Improving an antibody Fv against a YCII-related protein

The target is a YCII-related domain-containing protein from Fundidesulfovibrio, possibly a single domain of it: MQADQTYLMLFEPNRPDFLQTMTDEERSVMTAHGAHCRELAAQGRVVLLGVCTDGAYGVLVFRAQSPEESRAFFEADPAVRAGIVTPRLHPFQVAMP

The starting antibody Fv is: VH: QVQLVQSGAEVKKPGSSVKVSCKASGGTSITHGISWVRQAPGQGLEWMGWILTFFDVANYAQKFQGRVIITADESSNTAYMELNSLKSEDTAVYYCAKNHYKKIKKKNNNGLEMKTIWGQGTMVTVSS VL: DIVLTQTPLSLPVSLGDQASISCRSSQSLQNKYGITYLHWYLQKPGQSPKLLIYKVSNRASGVPDRFSGSGSGTDFTLKISRVEAEDLGVYFCSQETETMQLTFGAGTKLELK

Backbone model:
């Protein structure tokens, strides 16, 4: 049995005041990013999805069957591929729901 | 050319609700970062709230917390503002608006030009 | 809560006059990156507001050189060097917090004497 492991992904915008100053191109990428996260949620794999309202980070806590699978999600993310956020991916343990 | 087209005028009784739509046409998706602003007759502008649609996160002015719901439907490229428990003082023109930024070369504002797009406004009249 | 106080509320002018409108904030509008999101809009009767000046002093696209904005901290000014008929209407200042909450001034009506 491949046990699902939990991962933390942080999305740090590449410039100050990103949420306040998004271009239309960046908004389109963020729409695709949202769809990417919702697809993961439809598979029952999302523990938490959130955003700092001051724009510091987007936060995704999710399950994957292997480190390779978690990296594949990381590399496929439209916001990461477009280079508008800097992602950080870490193994993660939920202490409280 | 991106335009915001709002639903038509409404006449409502006190205690009821209104839901105003704001549809983008002519370009990019508009469901990201829509603000709602109202203007009572002869009065100034009053911000009601904002939505970040890629995470379905809304932020509301304190005055409207608990009465306003801002949503968006990406498939129809339409944002919505619903105001509940209407009172006569809610009589106003309701606007949707989008700020966006365009990259520019050699300008002293971090290389970004601000643009705004406002809907035509929706008159909501609350009377008995 | 941030309050923007505009003065004057009514500004009667003749065409060709210089006009000056003040917007004063209850607290500094400079954010943690040193940026000030203070904007100016013009609303003509029966129309939606239109952006004139963003981030204190930047003219929006298509806005004539006769419009200028200045200020810092809590004290901001919009100037029109030579008023034309198309400039008549209500001017609003606006600010945006780092959490994207907006505030508007009460407006200044620029009207003919």
């Amino acid at each position: 049995m491949q046990a699902d492991q939990t991962y933390l992904m942080l999305f740090e915008p590449n410039r100050p005041d990103f949420l306040q100053t998004m271009t239309d191109e960046e908004r389109s990428v963020m729409t695709a990013h949202g769809a990417h996260c919702r697809e993961l949620a439809a598979q029952g794999r999302v523990v938490l999805l959130g955003v700092c309202t001051d724009g510091a980070y987007g936060v995704l806590v999710f399950r994957a069957q292997s480190p390779e699978e978690s990296r594949a999600f990381f590399e496929a993310d439209p916001a990461v591929r477009a280079g508008i956020v800097t992602p950080r991916l870490h193994p993660f343990q939920v202490a409280m729901p | 050319q991106v335009q915001l087209v709002q639903s038509g005028a409404e006449v409502k009784k006190p205690g009821s609700s209104v839901k105003v739509s704001c549809k983008a046409s002519g370009g990019t998706s508009i469901t990201h970062g829509i603000s709602w602003v109202r203007q009572a007759p002869g009065q100034g502008l009053e911000w009601m709230g904002w939505i970040l649609t890629f995470f379905d996160v809304a932020n509301y002015a304190q005055k409207f917390q608990g009465r306003v719901i801002i949503t968006a439907d990406e498939s129809s490229n339409t944002a919505y503002m619903e105001l509940n428990s209407l009172k006569s003082e809610d009589t106003a023109v309701y606007y949707c608006a989008k700020n966006h930024y365009k990259k520019i070369k050699k300008k002293n504002n971090n290389g970004l030009e601000m643009k705004t797009i406002w809907g035509q406004g929706t008159m909501v009249t609350v009377s008995s | 809560d941030i309050v923007l106080t505009q003065t004057p509320l009514s500004l009667p002018v003749s065409l060709g006059d210089q006009a000056s409108i003040s917007c004063r904030s209850s607290q500094s509008l400079q954010n943690k990156y040193g940026i000030t999101y203070l904007h100016w809009y013009l609303q003509k009767p029966g129309q939606s507001p239109k952006l004139l000046i963003y981030k204190v002093s930047n003219r929006a696209s298509g806005v004539p050189d006769r419009f200028s904005g200045s200020g810092s901290g809590t004290d901001f000014t919009l100037k029109i060097s030579r008023v034309e008929a198309e400039d008549l209407g209500v001017y609003f200042c606006s600010q945006e917090t780092e959490t994207m909450q907006l505030t508007f001034g009460a407006g200044t009506k620029l009207e003919l004497k």

Numbering is sequential along each chain, and antibody residues are marked VH or VL. The effects described here, structures and outcomes alike, are computed predictions that no experiment has tested.

The site includes a loop and helix stretch from target Pro16 to Met22, a helix carrying target Asp24, Arg27, Met30, His33 and Arg38, and a strand from target Leu49 to Val51 that leads into a loop with Thr53 and Asp54. At the start, VL and CDR-H3 meet the first stretch, all three VH loops reach the helix, and CDR-H2 extends to the strand.

Problem. True or false: VH Tyr101Trp, in CDR-H3, strengthens binding to the target.

Solution. False; predicted binding is essentially unchanged. The tyrosine rests against target Gln20 and Thr21, and its backbone hydrogen-bonds to that of target Met22. Tryptophan keeps the Thr21 contact and exchanges the others for a hydrogen bond to the Gln20 backbone, apparently an even trade. The starting design stays.

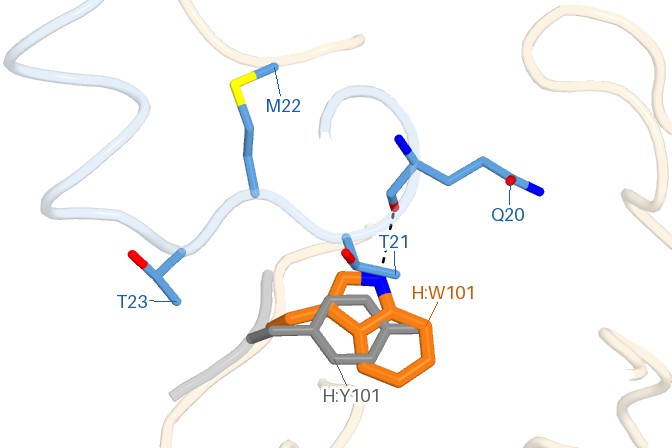
VH Tyr101Trp is shown with the old side chain gray, the new one orange, and target Gln20, Thr21, Met22 and Thr23 blue. Throughout, dashed lines are the polar contacts of just the one model drawn; a bond that most other predictions lack is treated as absent in the text.

Problem. Does VH Tyr101His weaken binding?

Solution. No, modelled binding looks unaffected. Histidine retains only the contact with target Thr21, which suggests that the tyrosine's other contacts add little. With nothing gained, the tyrosine remains.

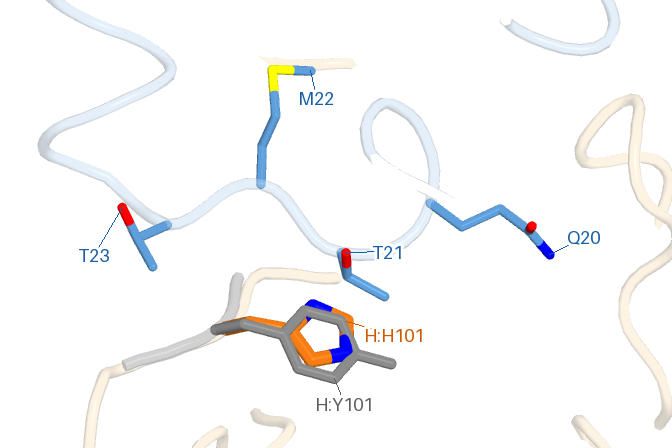
VH Tyr101His is shown beside target Gln20, Thr21, Met22 and Thr23.

Problem. Can I order VL Thr99Ile, in CDR-L3, without worrying about losing binding?

Solution. Yes, binding is predicted to hold steady. The threonine only grazes target Thr53, whereas isoleucine lies against target Leu19 and Gln20, and the backbone of VL Glu96 gains a hydrogen bond to that glutamine. However, VL Met100 loses its hold on the same two residues, so one hydrophobic side chain seems simply to replace another. The mutation is not kept.

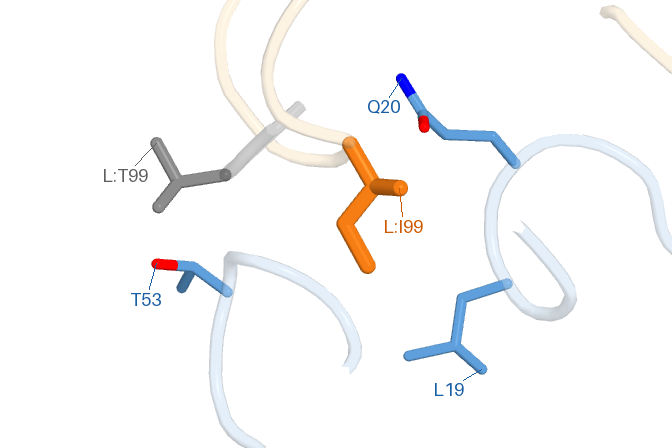
VL Thr99Ile is shown near target Leu19, Gln20 and Thr53, with the old binder laid onto the new pose.

Problem. True or false: VL Tyr33Met, in CDR-L1, strengthens binding.

Solution. False; predicted binding gets weaker. The tyrosine covers target Pro16 and Asp17, while methionine reaches only the proline. VL Asn31 loses its hydrogen bond to target Asp17 and VL Tyr37 leaves target Thr21, although VL Ile35 moves against the aspartate. Flat rings stack well on proline, so a flexible chain may support this loop less well. The starting design is still the best design so far.

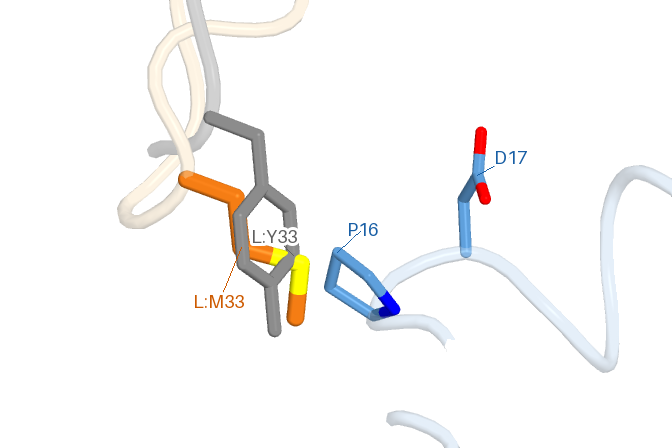
VL Tyr33Met is shown with target Pro16 and Asp17.

Problem. Does VH Gly33Ile, in CDR-H1, weaken binding?

Solution. No, it is predicted to strengthen it. The glycine scarcely reaches target Arg27, and isoleucine makes no lasting contact of its own. Its neighbours change instead: VH Thr31 settles against target Arg27, and VH His32 gains contact with target Met22 and a hydrogen bond to the target Leu19 backbone. Backbone hydrogen bonds from VH His32 and VL Thr97 are lost. The benefit is probably indirect, with a branched residue shaping a loop that glycine leaves flexible. The mutation is carried forward.

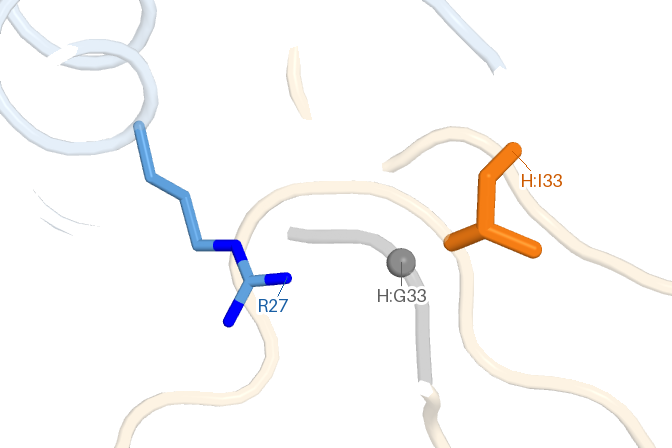
VH Gly33Ile is shown near target Arg27.

Problem. Can I order VH Phe55Tyr, in CDR-H2, without losing binding?

Solution. Yes, binding is expected to improve on the best design so far. The phenylalanine sits against target His33 and Leu49, between helix and strand. Tyrosine keeps both contacts, hydrogen-bonds to target His33 and takes over target Val51 from VH Val57. Next door, VH Phe54 gains target Leu19. The hydroxyl plausibly satisfies the histidine while the ring covers the hydrophobic strand. This mutation is also kept.

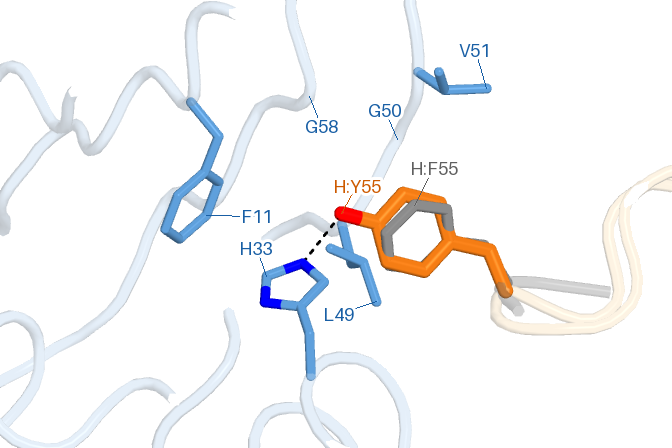
VH Phe55Tyr is shown among target Phe11, His33, Leu49, Gly50, Val51 and Gly58.

Problem. True or false: on this new background, VH Tyr101His strengthens binding.

Solution. False; computed binding is about the same. Here tyrosine and histidine each contact only target Thr21, and either ring seems adequate for that. The tyrosine stays.

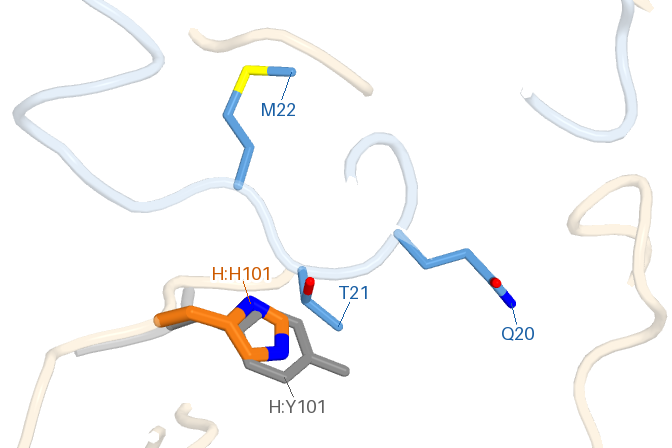
VH Tyr101His is shown with target Gln20, Thr21 and Met22.

Problem. Does VL Met100Phe, in CDR-L3, weaken binding?

Solution. Yes, in the model it does. Both side chains lie against target Leu19 and Gln20, so the contacts do not explain the loss. Perhaps a flexible methionine moulds to this surface better than a rigid ring. Methionine is retained.

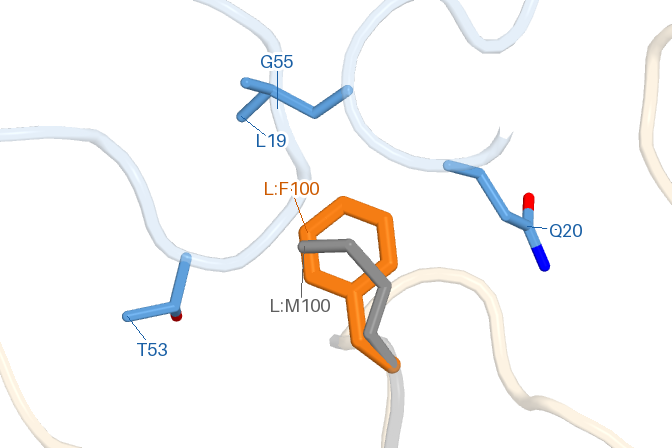
VL Met100Phe is shown near target Leu19, Gln20, Thr53 and Gly55.

Problem. Can I order VH His32Gly, in CDR-H1, without worrying about losing binding?

Solution. Yes, predicted binding improves. The histidine touches target Met22 and Arg27 and hydrogen-bonds to the target Leu19 backbone, and glycine gives up nearly all of this. VH Leu52 also leaves target Leu19, and VL Asn31 and VL Tyr33 leave target Asp17. In return, VH Phe54 meets target His33 and VL Lys32 forms a salt bridge with target Asp54. Removing bulk may let the whole Fv seat more favorably. This becomes the best design so far.

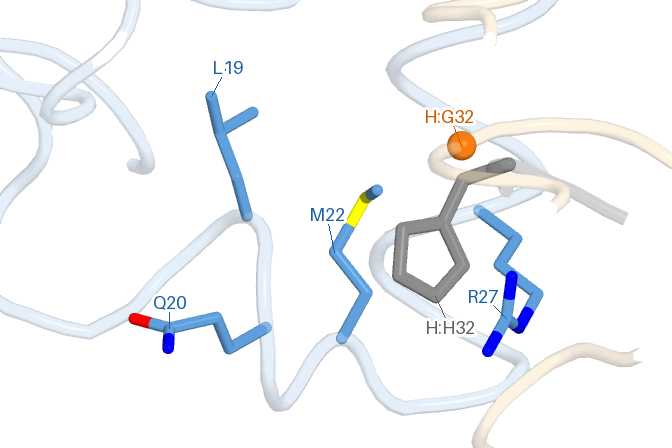
VH His32Gly is shown with target Leu19, Gln20, Met22 and Arg27.

Problem. True or false: VH Thr31Ser, in CDR-H1, strengthens binding.

Solution. False; predicted binding hardly moves. Both residues hydrogen-bond to target Arg27 and Thr31. Lacking the methyl group, serine loses the packing against target Arg27 and Met30, but adds a bond to the arginine's backbone. Elsewhere, VH Phe54 loses target Leu19 and His33, while the gains include a salt bridge from VH Glu74 to target Arg38. These changes appear to cancel, and threonine stays.

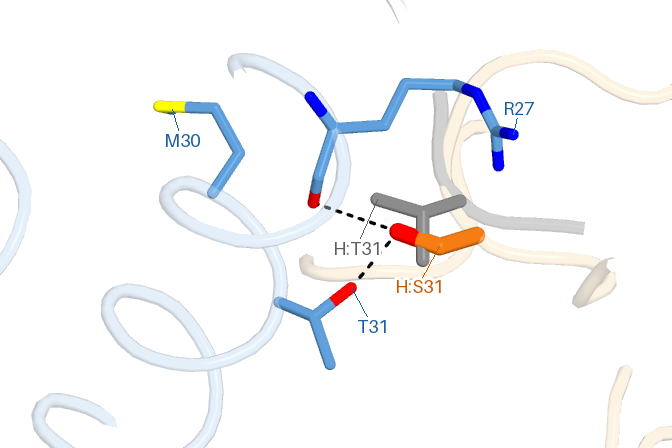
VH Thr31Ser is shown beside target Arg27, Met30 and Thr31.

Problem. Does VH Ile33Val weaken binding?

Solution. No, modelled binding looks unaffected. In the best design so far, the isoleucine has come to rest on target Leu19. The shorter valine only brushes it, while VH Leu52 replaces VH Phe54 against it. This fits the idea that a branched residue here matters more for loop shape than for direct contact. Isoleucine is retained.

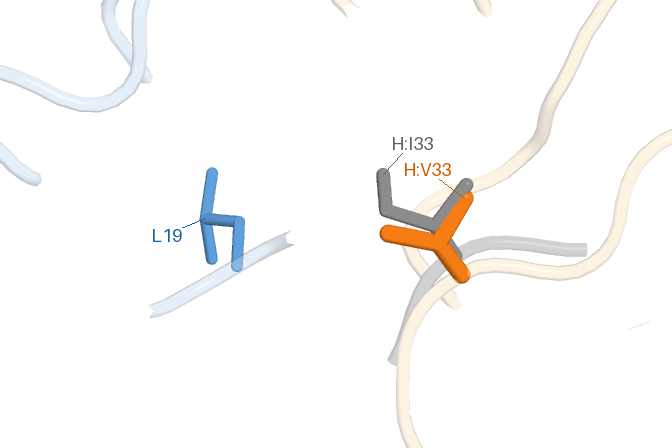
VH Ile33Val is shown with target Leu19.

Problem. Can I order VH Ile34Leu + VH Tyr101His + VL Tyr33His without losing binding?

Solution. Yes, binding is predicted to improve. VH position 34, in CDR-H1, has no lasting target contact with either side chain. VH His101 keeps target Thr21 but loses the backbone hydrogen bond to target Met22. VL His33 keeps a ring against target Pro16, and VL Tyr37 loses target Gln20. These contacts do not explain the gain. VH Tyr101His alone is neutral on earlier backgrounds and the other two are not isolated, so no single mutation can be credited. All three are carried forward.

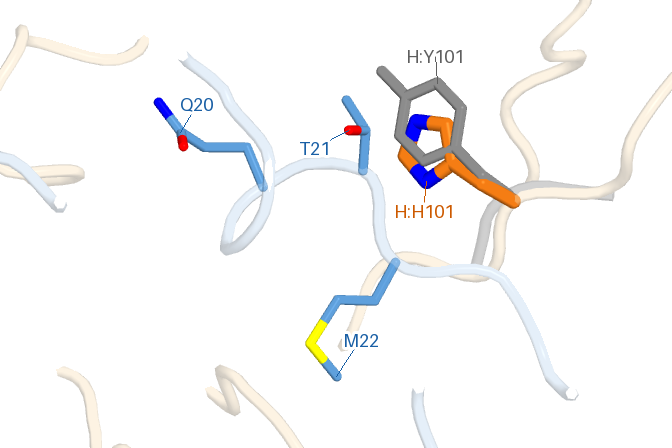
VH Tyr101His is shown near target Gln20, Thr21 and Met22.

Problem. True or false: VH Gly32Leu + VH Phe54Asp + VH Tyr55Leu strengthens binding.

Solution. False; predicted binding gets much weaker. VH Leu32 puts bulk back into CDR-H1, against target Met22 and Met30. In CDR-H2, VH Asp54 keeps the backbone hydrogen bond to target Arg38 but loses the ring's contacts with target Leu19, Met30 and His33. VH Leu55 still reaches target Leu49 and Val51 but loses target His33 and Gly50. Removing both rings and placing a charge beside a hydrophobic patch is a likely cause, though the three effects cannot be separated. None is kept.

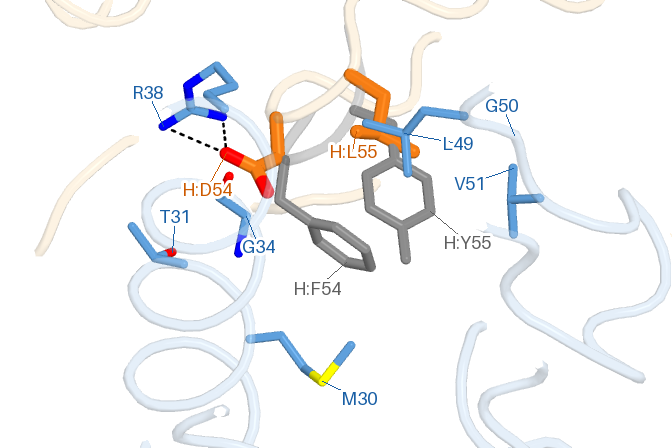
VH Phe54Asp + VH Tyr55Leu is shown with target Met30, Thr31, Gly34, Arg38, Leu49, Gly50 and Val51.

Problem. Does VH Tyr55Gln weaken binding?

Solution. Yes, and the predicted loss is large. The tyrosine spans target His33, Leu49, Gly50 and Val51 and hydrogen-bonds to the histidine. Glutamine touches only the leucine, and the return of VH Val57 to target Val51 does not compensate. A polar group alone seems insufficient where a broad ring can bridge helix and strand. Tyrosine stays.

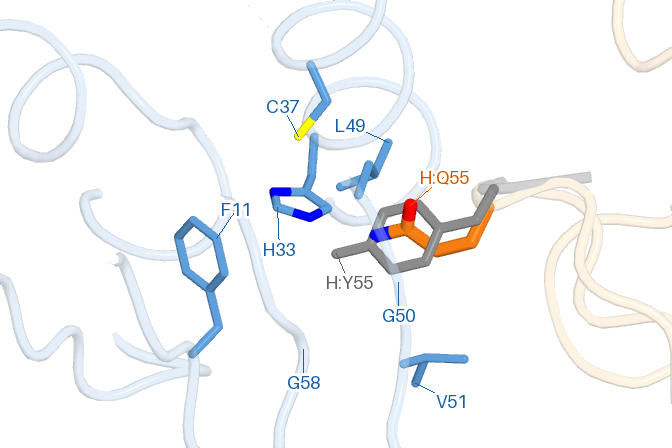
VH Tyr55Gln is shown among target Phe11, His33, Cys37, Leu49, Gly50 and Val51.

Problem. Can I order VL Met100Pro without worrying about losing binding?

Solution. No, binding is expected to drop. Proline gives up the methionine's contacts with target Leu19 and Gln20 and only skims target Thr53. VH Trp50 and VL Thr99 lose that threonine, and VH Phe54 loses target His33, although VL Asn31 regains its bond to target Asp17. Proline is probably too short, and it may also distort CDR-L3. Methionine stays.

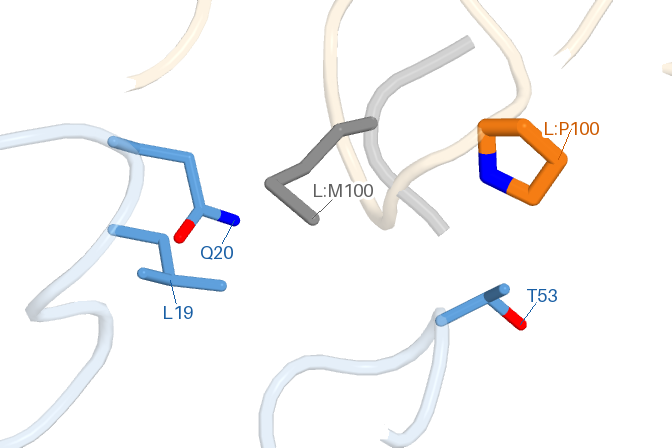
VL Met100Pro is shown with target Leu19, Gln20 and Thr53.

Problem. True or false: VL Lys32Arg, in CDR-L1, strengthens binding.

Solution. False; computed binding is essentially unchanged. Both residues form a salt bridge with target Asp54, and arginine also lies against it. The positive charge appears to matter more than the group carrying it, and lysine is retained.

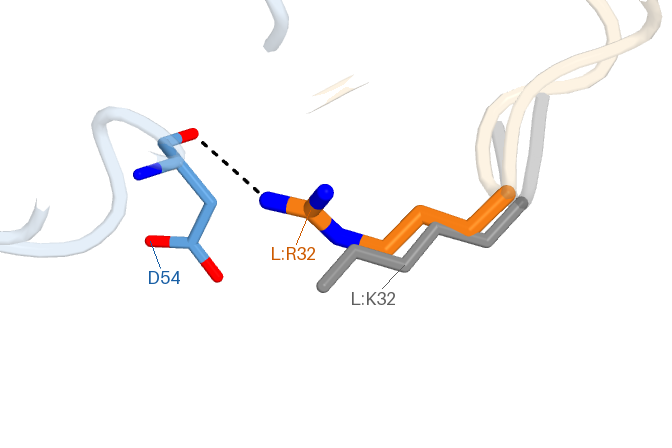
VL Lys32Arg is shown beside target Asp54.

The best design overall carries VH His32Gly + VH Gly33Ile + VH Ile34Leu + VH Phe55Tyr + VH Tyr101His + VL Tyr33His. It is predicted to bind far better than the starting Fv, and its interface is modelled with confidence.

Its sequence is: VH: QVQLVQSGAEVKKPGSSVKVSCKASGGTSITGILSWVRQAPGQGLEWMGWILTFYDVANYAQKFQGRVIITADESSNTAYMELNSLKSEDTAVYYCAKNHHKKIKKKNNNGLEMKTIWGQGTMVTVSS VL: DIVLTQTPLSLPVSLGDQASISCRSSQSLQNKHGITYLHWYLQKPGQSPKLLIYKVSNRASGVPDRFSGSGSGTDFTLKISRVEAEDLGVYFCSQETETMQLTFGAGTKLELK

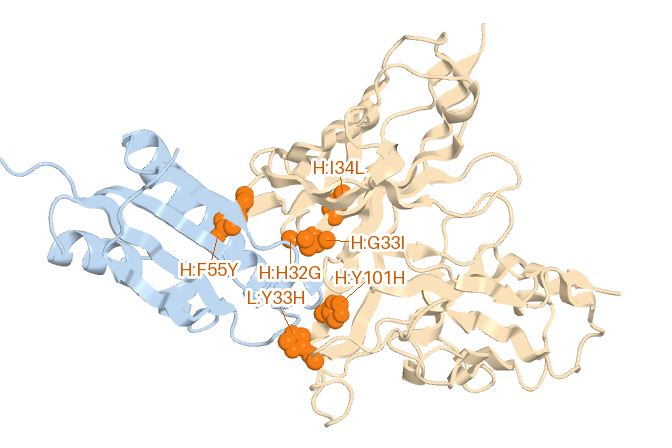
The whole final complex is shown with the target pale blue, the binder pale orange, and the side chains that differ from the start as orange spheres.

Against this target, the predictions favor aromatic rings in CDR-H2. The clearest case is VH Tyr55, which covers target Leu49 to Val51 and hydrogen-bonds to target His33. VH Phe54 covers target Leu19, Met30 and His33, though it is never changed alone. In CDR-H1 they favor glycine at VH 32 followed by isoleucine or valine at VH 33, with threonine or serine at VH 31 to bond to target Thr31.

On VL, they favor a flexible methionine at 100 against target Leu19 and Gln20, and a ring at 33 against target Pro16. Either lysine or arginine serves at VL 32 opposite target Asp54, and VH 101 accepts tyrosine, tryptophan or histidine beside target Thr21. The predictions argue against phenylalanine or proline at VL 100, methionine at VL 33 and, most strongly, giving up the aromatic cover that CDR-H2 provides between helix and strand.